Interviewer: A binder at this site has to cover greasy side chains while satisfying the amides and acids right beside them. The site is mostly helical and belongs to a DUF7344 domain-containing protein from Natronorubrum texcoconense.

The target sequence is: MIRHDATVVSMANTALPFKSPPEPELLARYQRILDCLDSLSGAVPVDRLADELLALEPAADVERIRIRLHHSDLPRLEDTGVLSYDRTRRHVRLLE

The starting nanobody, numbered sequentially rather than by an antibody scheme, is: QVQLQESGGGLVQAGGSLRLSCAASGNIRSNDNMGWYRQAPGKEREFVAAIVSNRLRLYADSVKGRFTISRDNAKNTVYLQMNSLKPEDTAVYYCASNAGKYWGQGTQVTVSS

Structure prediction before any mutation:
Amino acid sequence: MIRHDATVVSMANTALPFKSPPEPELLARYQRILDCLDSLSGAVPVDRLADELLALEPAADVERIRIRLHHSDLPRLEDTGVLSYDRTRRHVRLLE
Amino acid sequence: QVQLQESGGGLVQAGGSLRLSCAASGNIRSNDNMGWYRQAPGKEREFVAAIVSNRLRLYADSVKGRFTISRDNAKNTVYLQMNSLKPEDTAVYYCASNAGKYWGQGTQVTVSS
């Protein structure tokens, strides 16, 4: 009985930020975030970014957008190296 | 309206390399996301790679380190450089844009041992 196959799968799940393929909605959401940041310069307050995204999300709640940005989207995008996110000041900046 | 045309598929020995191209035409912006998916016979279509906003490159775990996505904005063309190919990479490869709104016809990649 090979136990390490199941163990390897479990360790892979905890070690990788993207276990599953990105859903189409995730790609579209990251596109909108990065496009908004591209059109704004410098360090962008999360509240400003959320307001811009609200205009693009027909059924969105701006508070839900802020929560998702702060807790999920911006940390994951920061892990990829495409932006930096100052969690204390709630400012985000595209990296070169 | 966006039209996508794949090319570069073929037969290659395991350990070999191929470069796929996807030329985009129509109403597409240079920073619209583009990506590659694949489907082997009898299997679900699976994500391979994407480039988002000309900045973010994402890869499936199964291809990370072997495949590289790139884009030539002057030609509206995205590429998939596939190195160290394995028989399990055998599939029809599809180009997609705008988060799967538009799809190409597919190009066959066959990796033999």
């Amino acid at each position: 009985m090979i136990r390490h196959d199941a163990t390897v799968v479990s360790m892979a799940n905890t070690a990788l930020p993207f276990k599953s393929p990105p859903e189409p909605e995730l790609l579209a959401r990251y596109q909108r975030i990065l496009d908004c940041l591209d059109s704004l310069s410098g360090a962008v307050p999360v509240d400003r970014l959320a307001d811009e995204l609200l205009a693009l999300e027909p059924a969105a709640d701006v508070e839900r957008i802020r929560i998702r940005l702060h807790h999920s989207d911006l940390p994951r995008l920061e892990d990829t190296g495409v932006l930096s996110y100052d969690r204390t000041r709630r400012h985000v900046r595209l990296l070169e | 309206q966006v039209q996508l045309q794949e090319s570069g598929g073929g037969l290659v020995q395991a350990g070999g390399s191929l470069r796929l191209s996807c030329a985009a035409s129509g109403n597409i912006r240079s920073n619209d996301n583009m990506g590659w998916y694949r489907q082997a016979p009898g299997k679900e279509r699976e994500f391979v790679a994407a480039i988002v906003s000309n900045r973010l490159r994402l890869y499936a775990d199964s291809v990370k380190g072997r495949f590289t996505i790139s884009r030539d904005n002057a030609k509206n063309t995205v590429y998939l450089q596939m190195n160290s190919l394995k028989p399990e990479d055998t599939a029809v490869y599809y180009c997609a844009s705008n988060a799967g709104k538009y799809w190409g016809q597919g190009t066959q990649v066959t990796v033999s041992s």

How does it meet that surface?

Designer: Every structure and outcome here is computed, and none is measured. From the binder's CDR1, N31 and N33 hydrogen-bond to target Q31, and N31 also reaches D35. From CDR2, V52 and L56 lie against target Y30, S53 bonds to D35, and R55 pairs with D38. This design is our first baseline.

Interviewer: What happens with A99→F, in the binder's CDR3?

Designer: It is predicted to be harmful. Alanine rests against target P24, whereas phenylalanine lies across L27, A28 and Q31. The binder moves, and although its S53 gains a backbone hydrogen bond to Q31, N33 loses a bond to that residue and R55 leaves target V82. The ring seems to win its contacts at the expense of others.

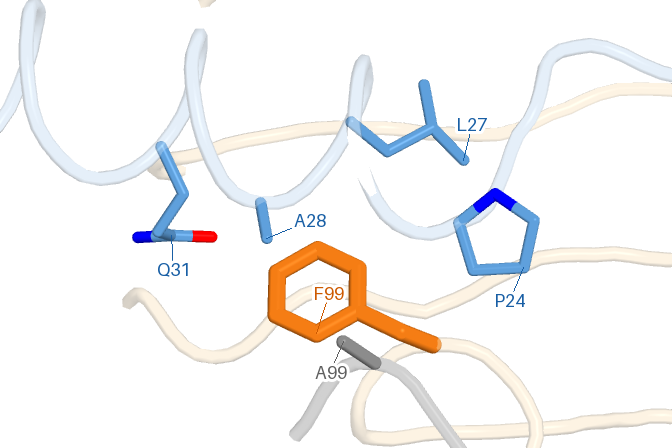
A99→F beside target P24, L27, A28 and Q31, with the old side chain gray, the new one orange and target residues blue. Only one of the repeated predictions is pictured each time, with dashes for its possible hydrogen bonds; the discussion ignores those that don't recur across predictions.

Interviewer: And S53→G, in CDR2?

Designer: This candidate is expected to be a weaker binder. Serine touches target L34 and donates a hydrogen bond to D35. Glycine has no side chain to do either, and binder V52 also slips off target Y30. Losing a partner for the acid is a plausible cost.

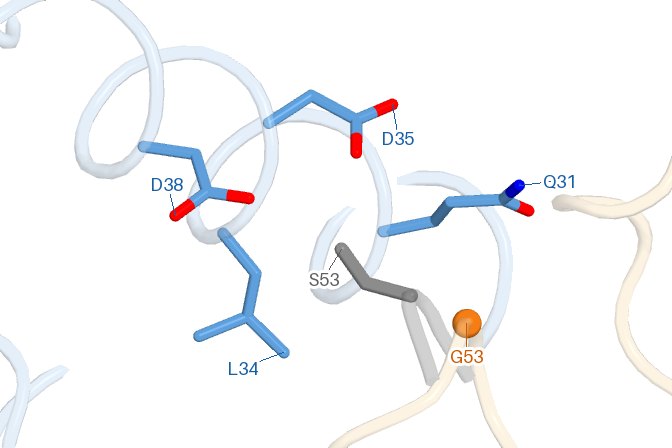
S53→G with target Q31, L34, D35 and D38.

Interviewer: What about R57→F, further along that loop?

Designer: That substitution is predicted to stabilize the complex, so it enters the baseline. Arginine has no lasting contact with the target, and phenylalanine only grazes S10 and A12. The binder resettles with its L58 against target L16. Such light contacts do not really explain the gain.

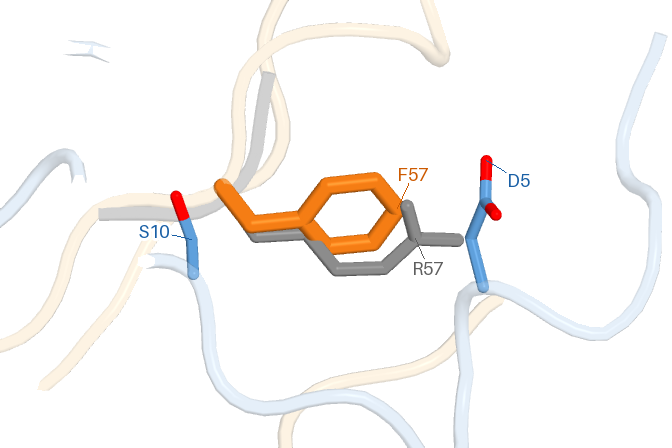
R57→F near target D5 and S10, with the old binder overlaid on the new pose.

Interviewer: How does S53→R fare?

Designer: It is predicted to destabilize the complex severely. Where serine meets only target L34 and D35, arginine spreads from Q31 to D38 and forms salt bridges with both aspartates. Binder A50 gains contact with target L27, but N31 loses its bond to D35 and R55 comes away from L94. I infer that the long side chain displaces its neighbours, which complementary charge does not make up for.

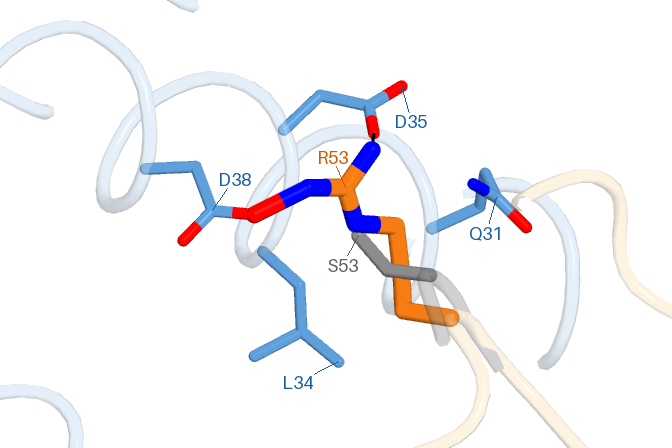
S53→R with target Q31, L34, D35 and D38.

Interviewer: What does D32→E do in CDR1?

Designer: The candidate is expected to be a stronger binder, and E32 joins F57 in the baseline. Both acids merely brush target Q31. Glutamate keeps the charge and adds a methylene, and the binder adjusts its position, but no new contact accounts for the improvement.

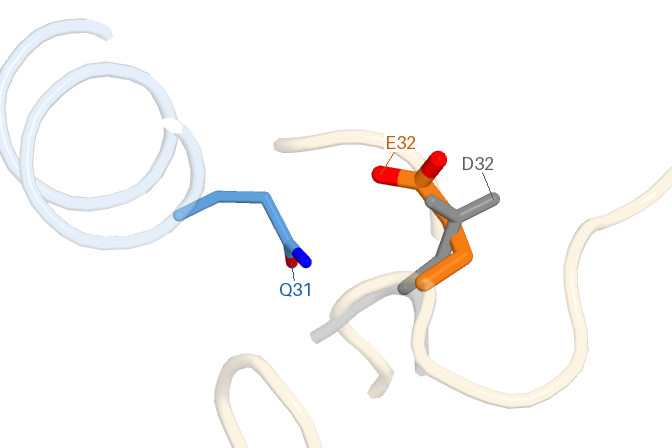
D32→E beside target Q31.

Interviewer: And S53→N?

Designer: Asparagine is predicted to be helpful and is carried forward. It keeps serine's contact with target L34 and the hydrogen bond to D35, then adds a bond to D38. Those aspartates lie about a helical turn apart. Taken with glycine and arginine, this suggests that the position suits a compact donor that can reach both without crowding the loop.

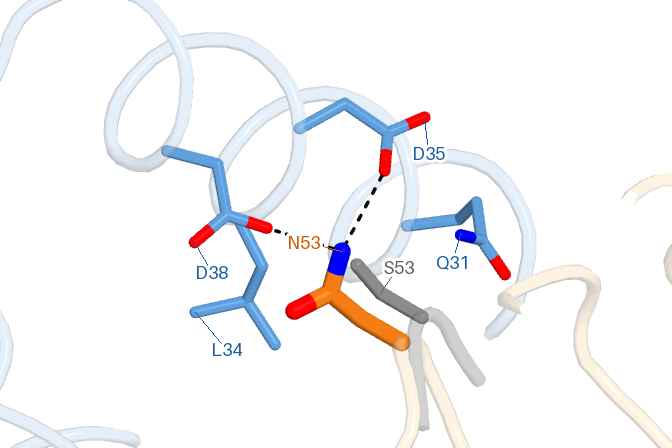
S53→N with target Q31, L34, D35 and D38.

Interviewer: What follows from R55→A, also in CDR2?

Designer: A much weaker binder is expected. In the baseline, arginine forms salt bridges with target D38 and E96 and lies against V82 and L94. Alanine retains only a faint touch on V82. Binder E32 picks up a bond to target Q31, but N31 loses its backbone bond there and N53 loses D38. Arginine probably suits this spot because its charged tip serves the acids while its hydrocarbon stem can cover the nonpolar residues.

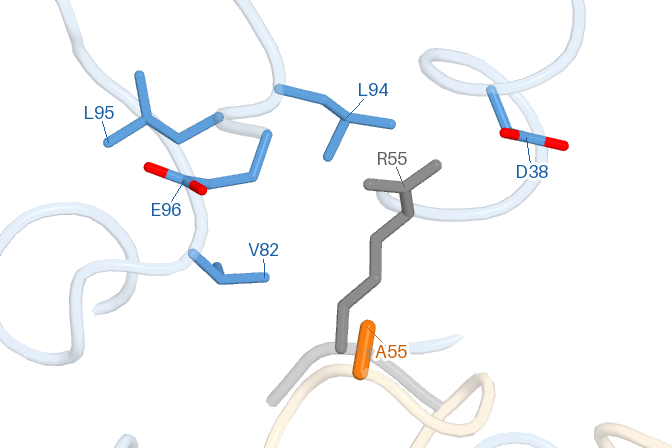
R55→A with target D38, V82, L94, L95 and E96.

Interviewer: How about L58→D, in the same loop?

Designer: It is predicted to be very harmful. Leucine only skims target L27 in this baseline, and aspartate makes no persistent contact. Binder N33 comes against target Q31, but N31 loses its backbone bond to Q31, N53 its bond to D38, and L56 its contact with Y30. A negative charge may be unwelcome near a hydrophobic patch on an acid-rich target, or it may disturb the loop itself.

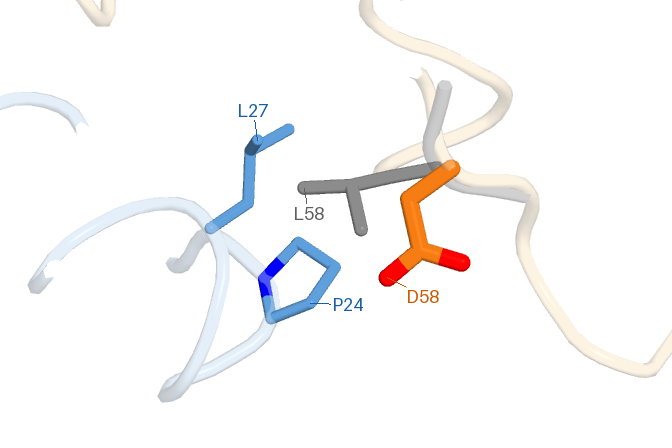
L58→D near target P24 and L27, with the old binder overlaid on the new pose.

Interviewer: What is the call on L56→R, in CDR2?

Designer: Arginine is predicted to destabilize the complex greatly. Leucine nestles among target Y30, L34, L77 and T80. The candidate cannot be placed reliably on the target, so I have no new contacts to describe. A long, charged side chain is presumably a poor match for that largely nonpolar pocket.

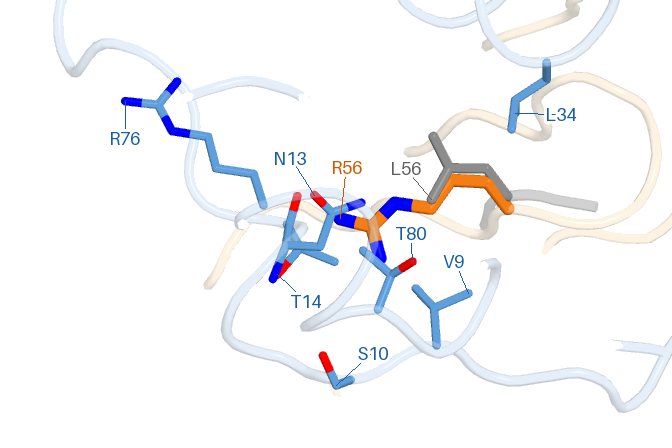
L56→R overlaid on the earlier design's pose, with target residues including L34, R76 and T80.

Interviewer: And F57→Y?

Designer: That is predicted to be harmless, with no clear benefit, so F57 stays. Neither ring holds a contact with the target in this comparison. The binder moves, but the added hydroxyl finds no regular partner, which fits the unchanged outcome.

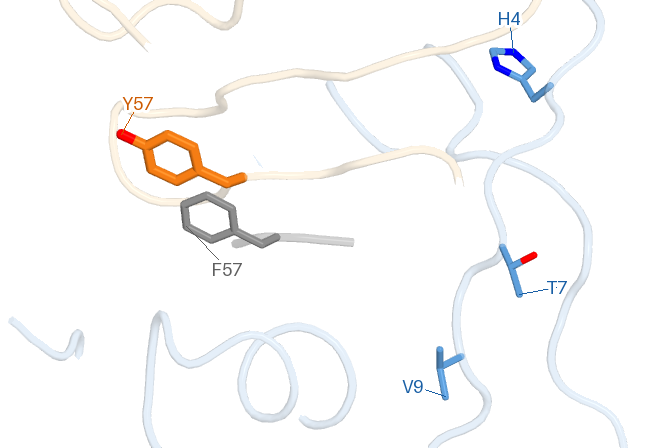
F57→Y near target H4, T7 and V9.

Interviewer: What comes of V52→L, in CDR2?

Designer: This candidate is expected to be a far weaker binder. Valine sits against both target Y30 and Q31, while leucine keeps only Y30. Binder R55 gains a bond to the backbone of target L95, but N31 loses its bonds to Q31 and D35. Even one extra carbon, with different branching, appears to push CDR1 out of register with the helix.

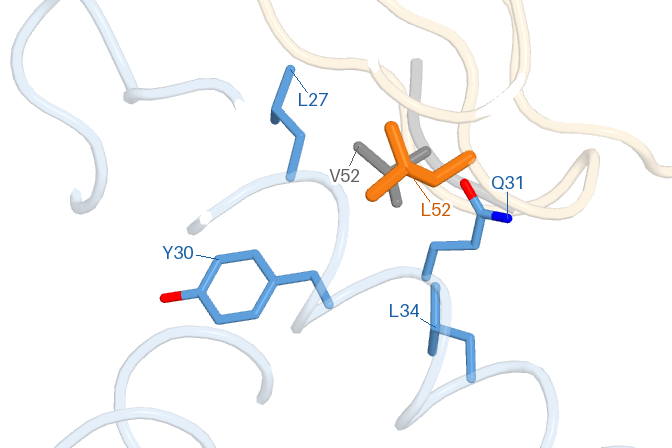
V52→L with target L27, Y30, Q31 and L34.

Interviewer: And V52→F?

Designer: Phenylalanine is predicted to be highly harmful. No trustworthy arrangement of the complex emerges, so I cannot say what replaces valine's contacts with target Y30 and Q31. Together with leucine, it suggests that there is little spare room against this helix.

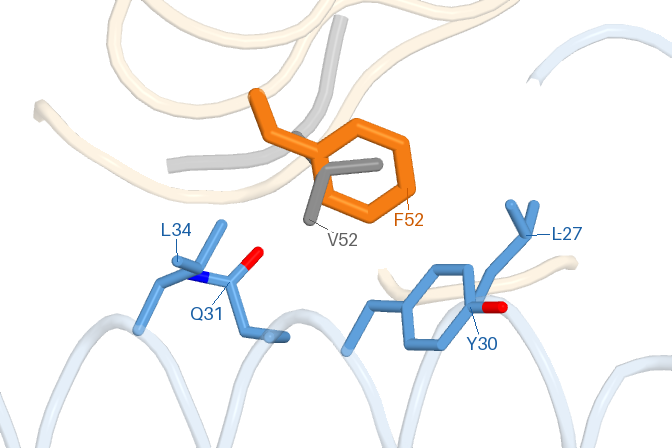
V52→F overlaid on the earlier design's pose, with target L27, Y30, Q31 and L34.

Interviewer: What does L56→I do?

Designer: It is predicted to destabilize the complex sharply. Isoleucine keeps target T80 and reaches V82, but gives up leucine's contacts with Y30, L34 and L77. Binder N33 makes new contacts with target L27 and Q31, while V52 leaves Q31, N53 loses D38 and A99 leaves A28. The two side chains are isomers, so shape is the likely cause: isoleucine branches closer to the backbone and may not reach into the pocket in the same way.

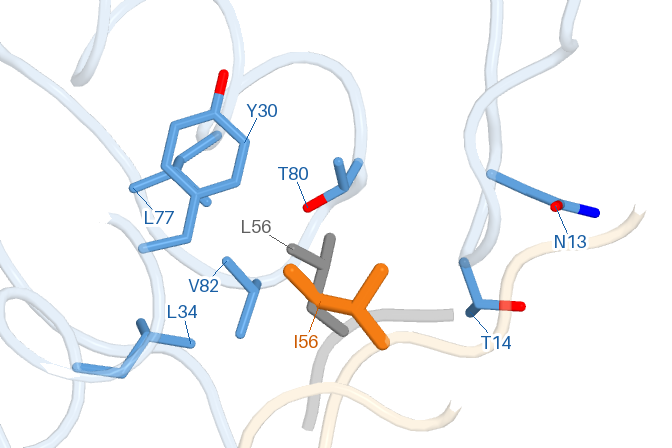
L56→I with target residues including Y30, L34, L77, T80 and V82.

Interviewer: How does N33→R turn out, in CDR1?

Designer: We should expect a much weaker binder. Asparagine bonds to target Q31 through both backbone and side chain. Arginine stretches over L27, A28 and Q31 and still bonds to Q31, but the backbone bond goes. Binder N53 trades target D38 for Q31 and R55 gains a bond to L95, while V52 leaves Y30 and R29 loses a salt bridge with D35. The longer residue seems to disrupt a closely fitted polar network.

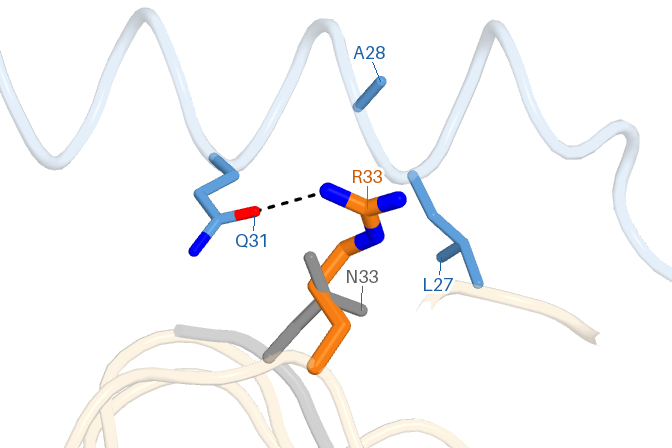
N33→R with target L27, A28 and Q31.

Interviewer: And N33→T?

Designer: Threonine is predicted to be harmful, though less so than arginine. It makes the same kinds of hydrogen bond to target Q31 as asparagine, so the contacts alone do not explain the loss. The binder does move, and asparagine's amide may simply offer better geometry.

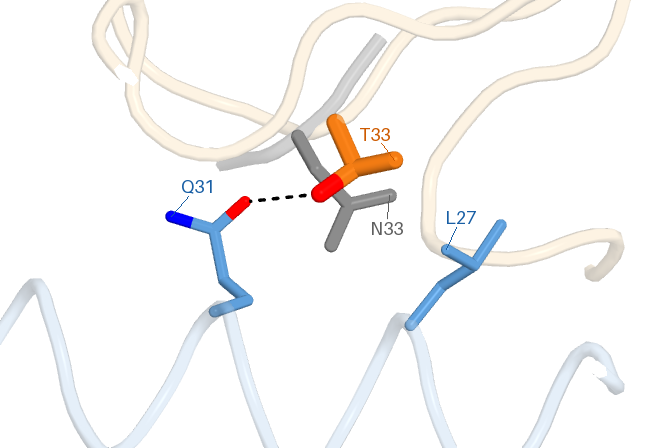
N33→T with target L27 and Q31.

Interviewer: What about Y59→I, at the end of CDR2?

Designer: It is predicted to be harmless but no real help, and the baseline keeps Y59. Tyrosine rests on target T14, whereas isoleucine lightly brushes A15, L16, P17 and F18. Binder F57 meanwhile settles against target M11. This edge of the interface appears able to exchange one modest set of contacts for another.

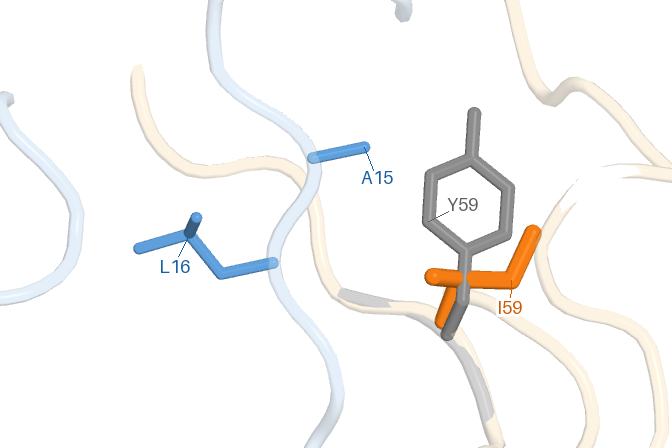
Y59→I near target A15 and L16, with the old binder overlaid on the new pose.

Interviewer: And L56→F?

Designer: The ring is predicted to be strongly harmful. It keeps target L34, L77 and T80 and adds V82, but loses Y30. Binder N33 gains contacts with target L27 and Q31, and R55 with L34, yet V52 lifts off Y30 and Q31 and N53 loses D35. With arginine and isoleucine also disfavored, the pocket seems to select leucine's particular size and shape.

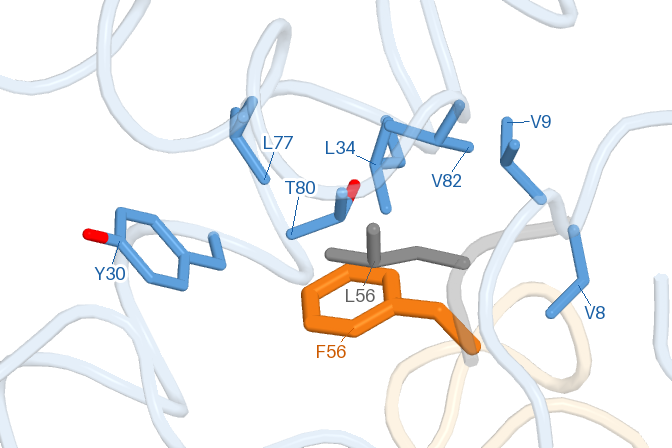
L56→F with target residues including Y30, L34, L77, T80 and V82.

Interviewer: Which design comes out best overall?

Designer: The one carrying D32→E, S53→N and R57→F. It is expected to be a far stronger binder than the starting nanobody, and its interface is modelled with confidence.

Its sequence is: QVQLQESGGGLVQAGGSLRLSCAASGNIRSNENMGWYRQAPGKEREFVAAIVNNRLFLYADSVKGRFTISRDNAKNTVYLQMNSLKPEDTAVYYCASNAGKYWGQGTQVTVSS

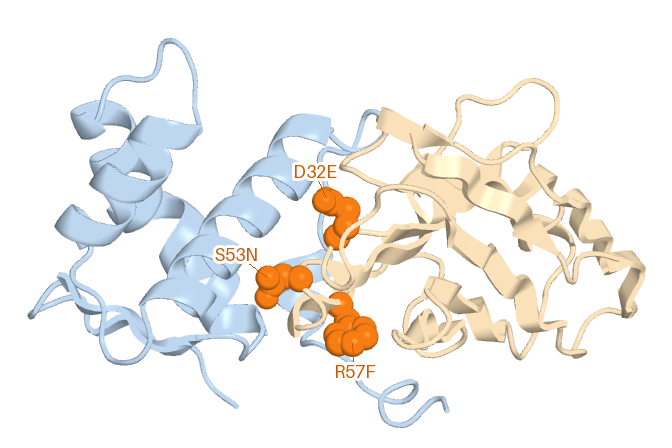
The whole final complex, with the target pale blue, the binder pale orange and the side chains that differ from the start as orange spheres.

Interviewer: What does this target want from a binder?

Designer: The predictions favor a snug hydrophobic centre with well-placed polar partners around it. The centre takes a small valine at binder position 52, against target Y30 and Q31, and leucine at 56, among Y30, L34, L77 and T80. Compact amides suit the helix beside it, with binder N31 serving target Q31 and D35, N33 serving Q31, and N53 spanning D35 and D38. Binder R29 also pairs with D35, while position 55 calls for arginine, which joins target D38 and E96 and covers V82 and L94.

At the margins, binder position 57 accepts phenylalanine or tyrosine and 59 accepts tyrosine or isoleucine. Glutamate is favored over aspartate at 32, for reasons the contacts leave open. The predictions argue against extra bulk at 52 or 99, arginine or threonine at 33, glycine or arginine at 53, trimming 55, an acid at 58, and a charged or differently shaped residue at 56. A new contact here is worth little if it dislodges the ones around it.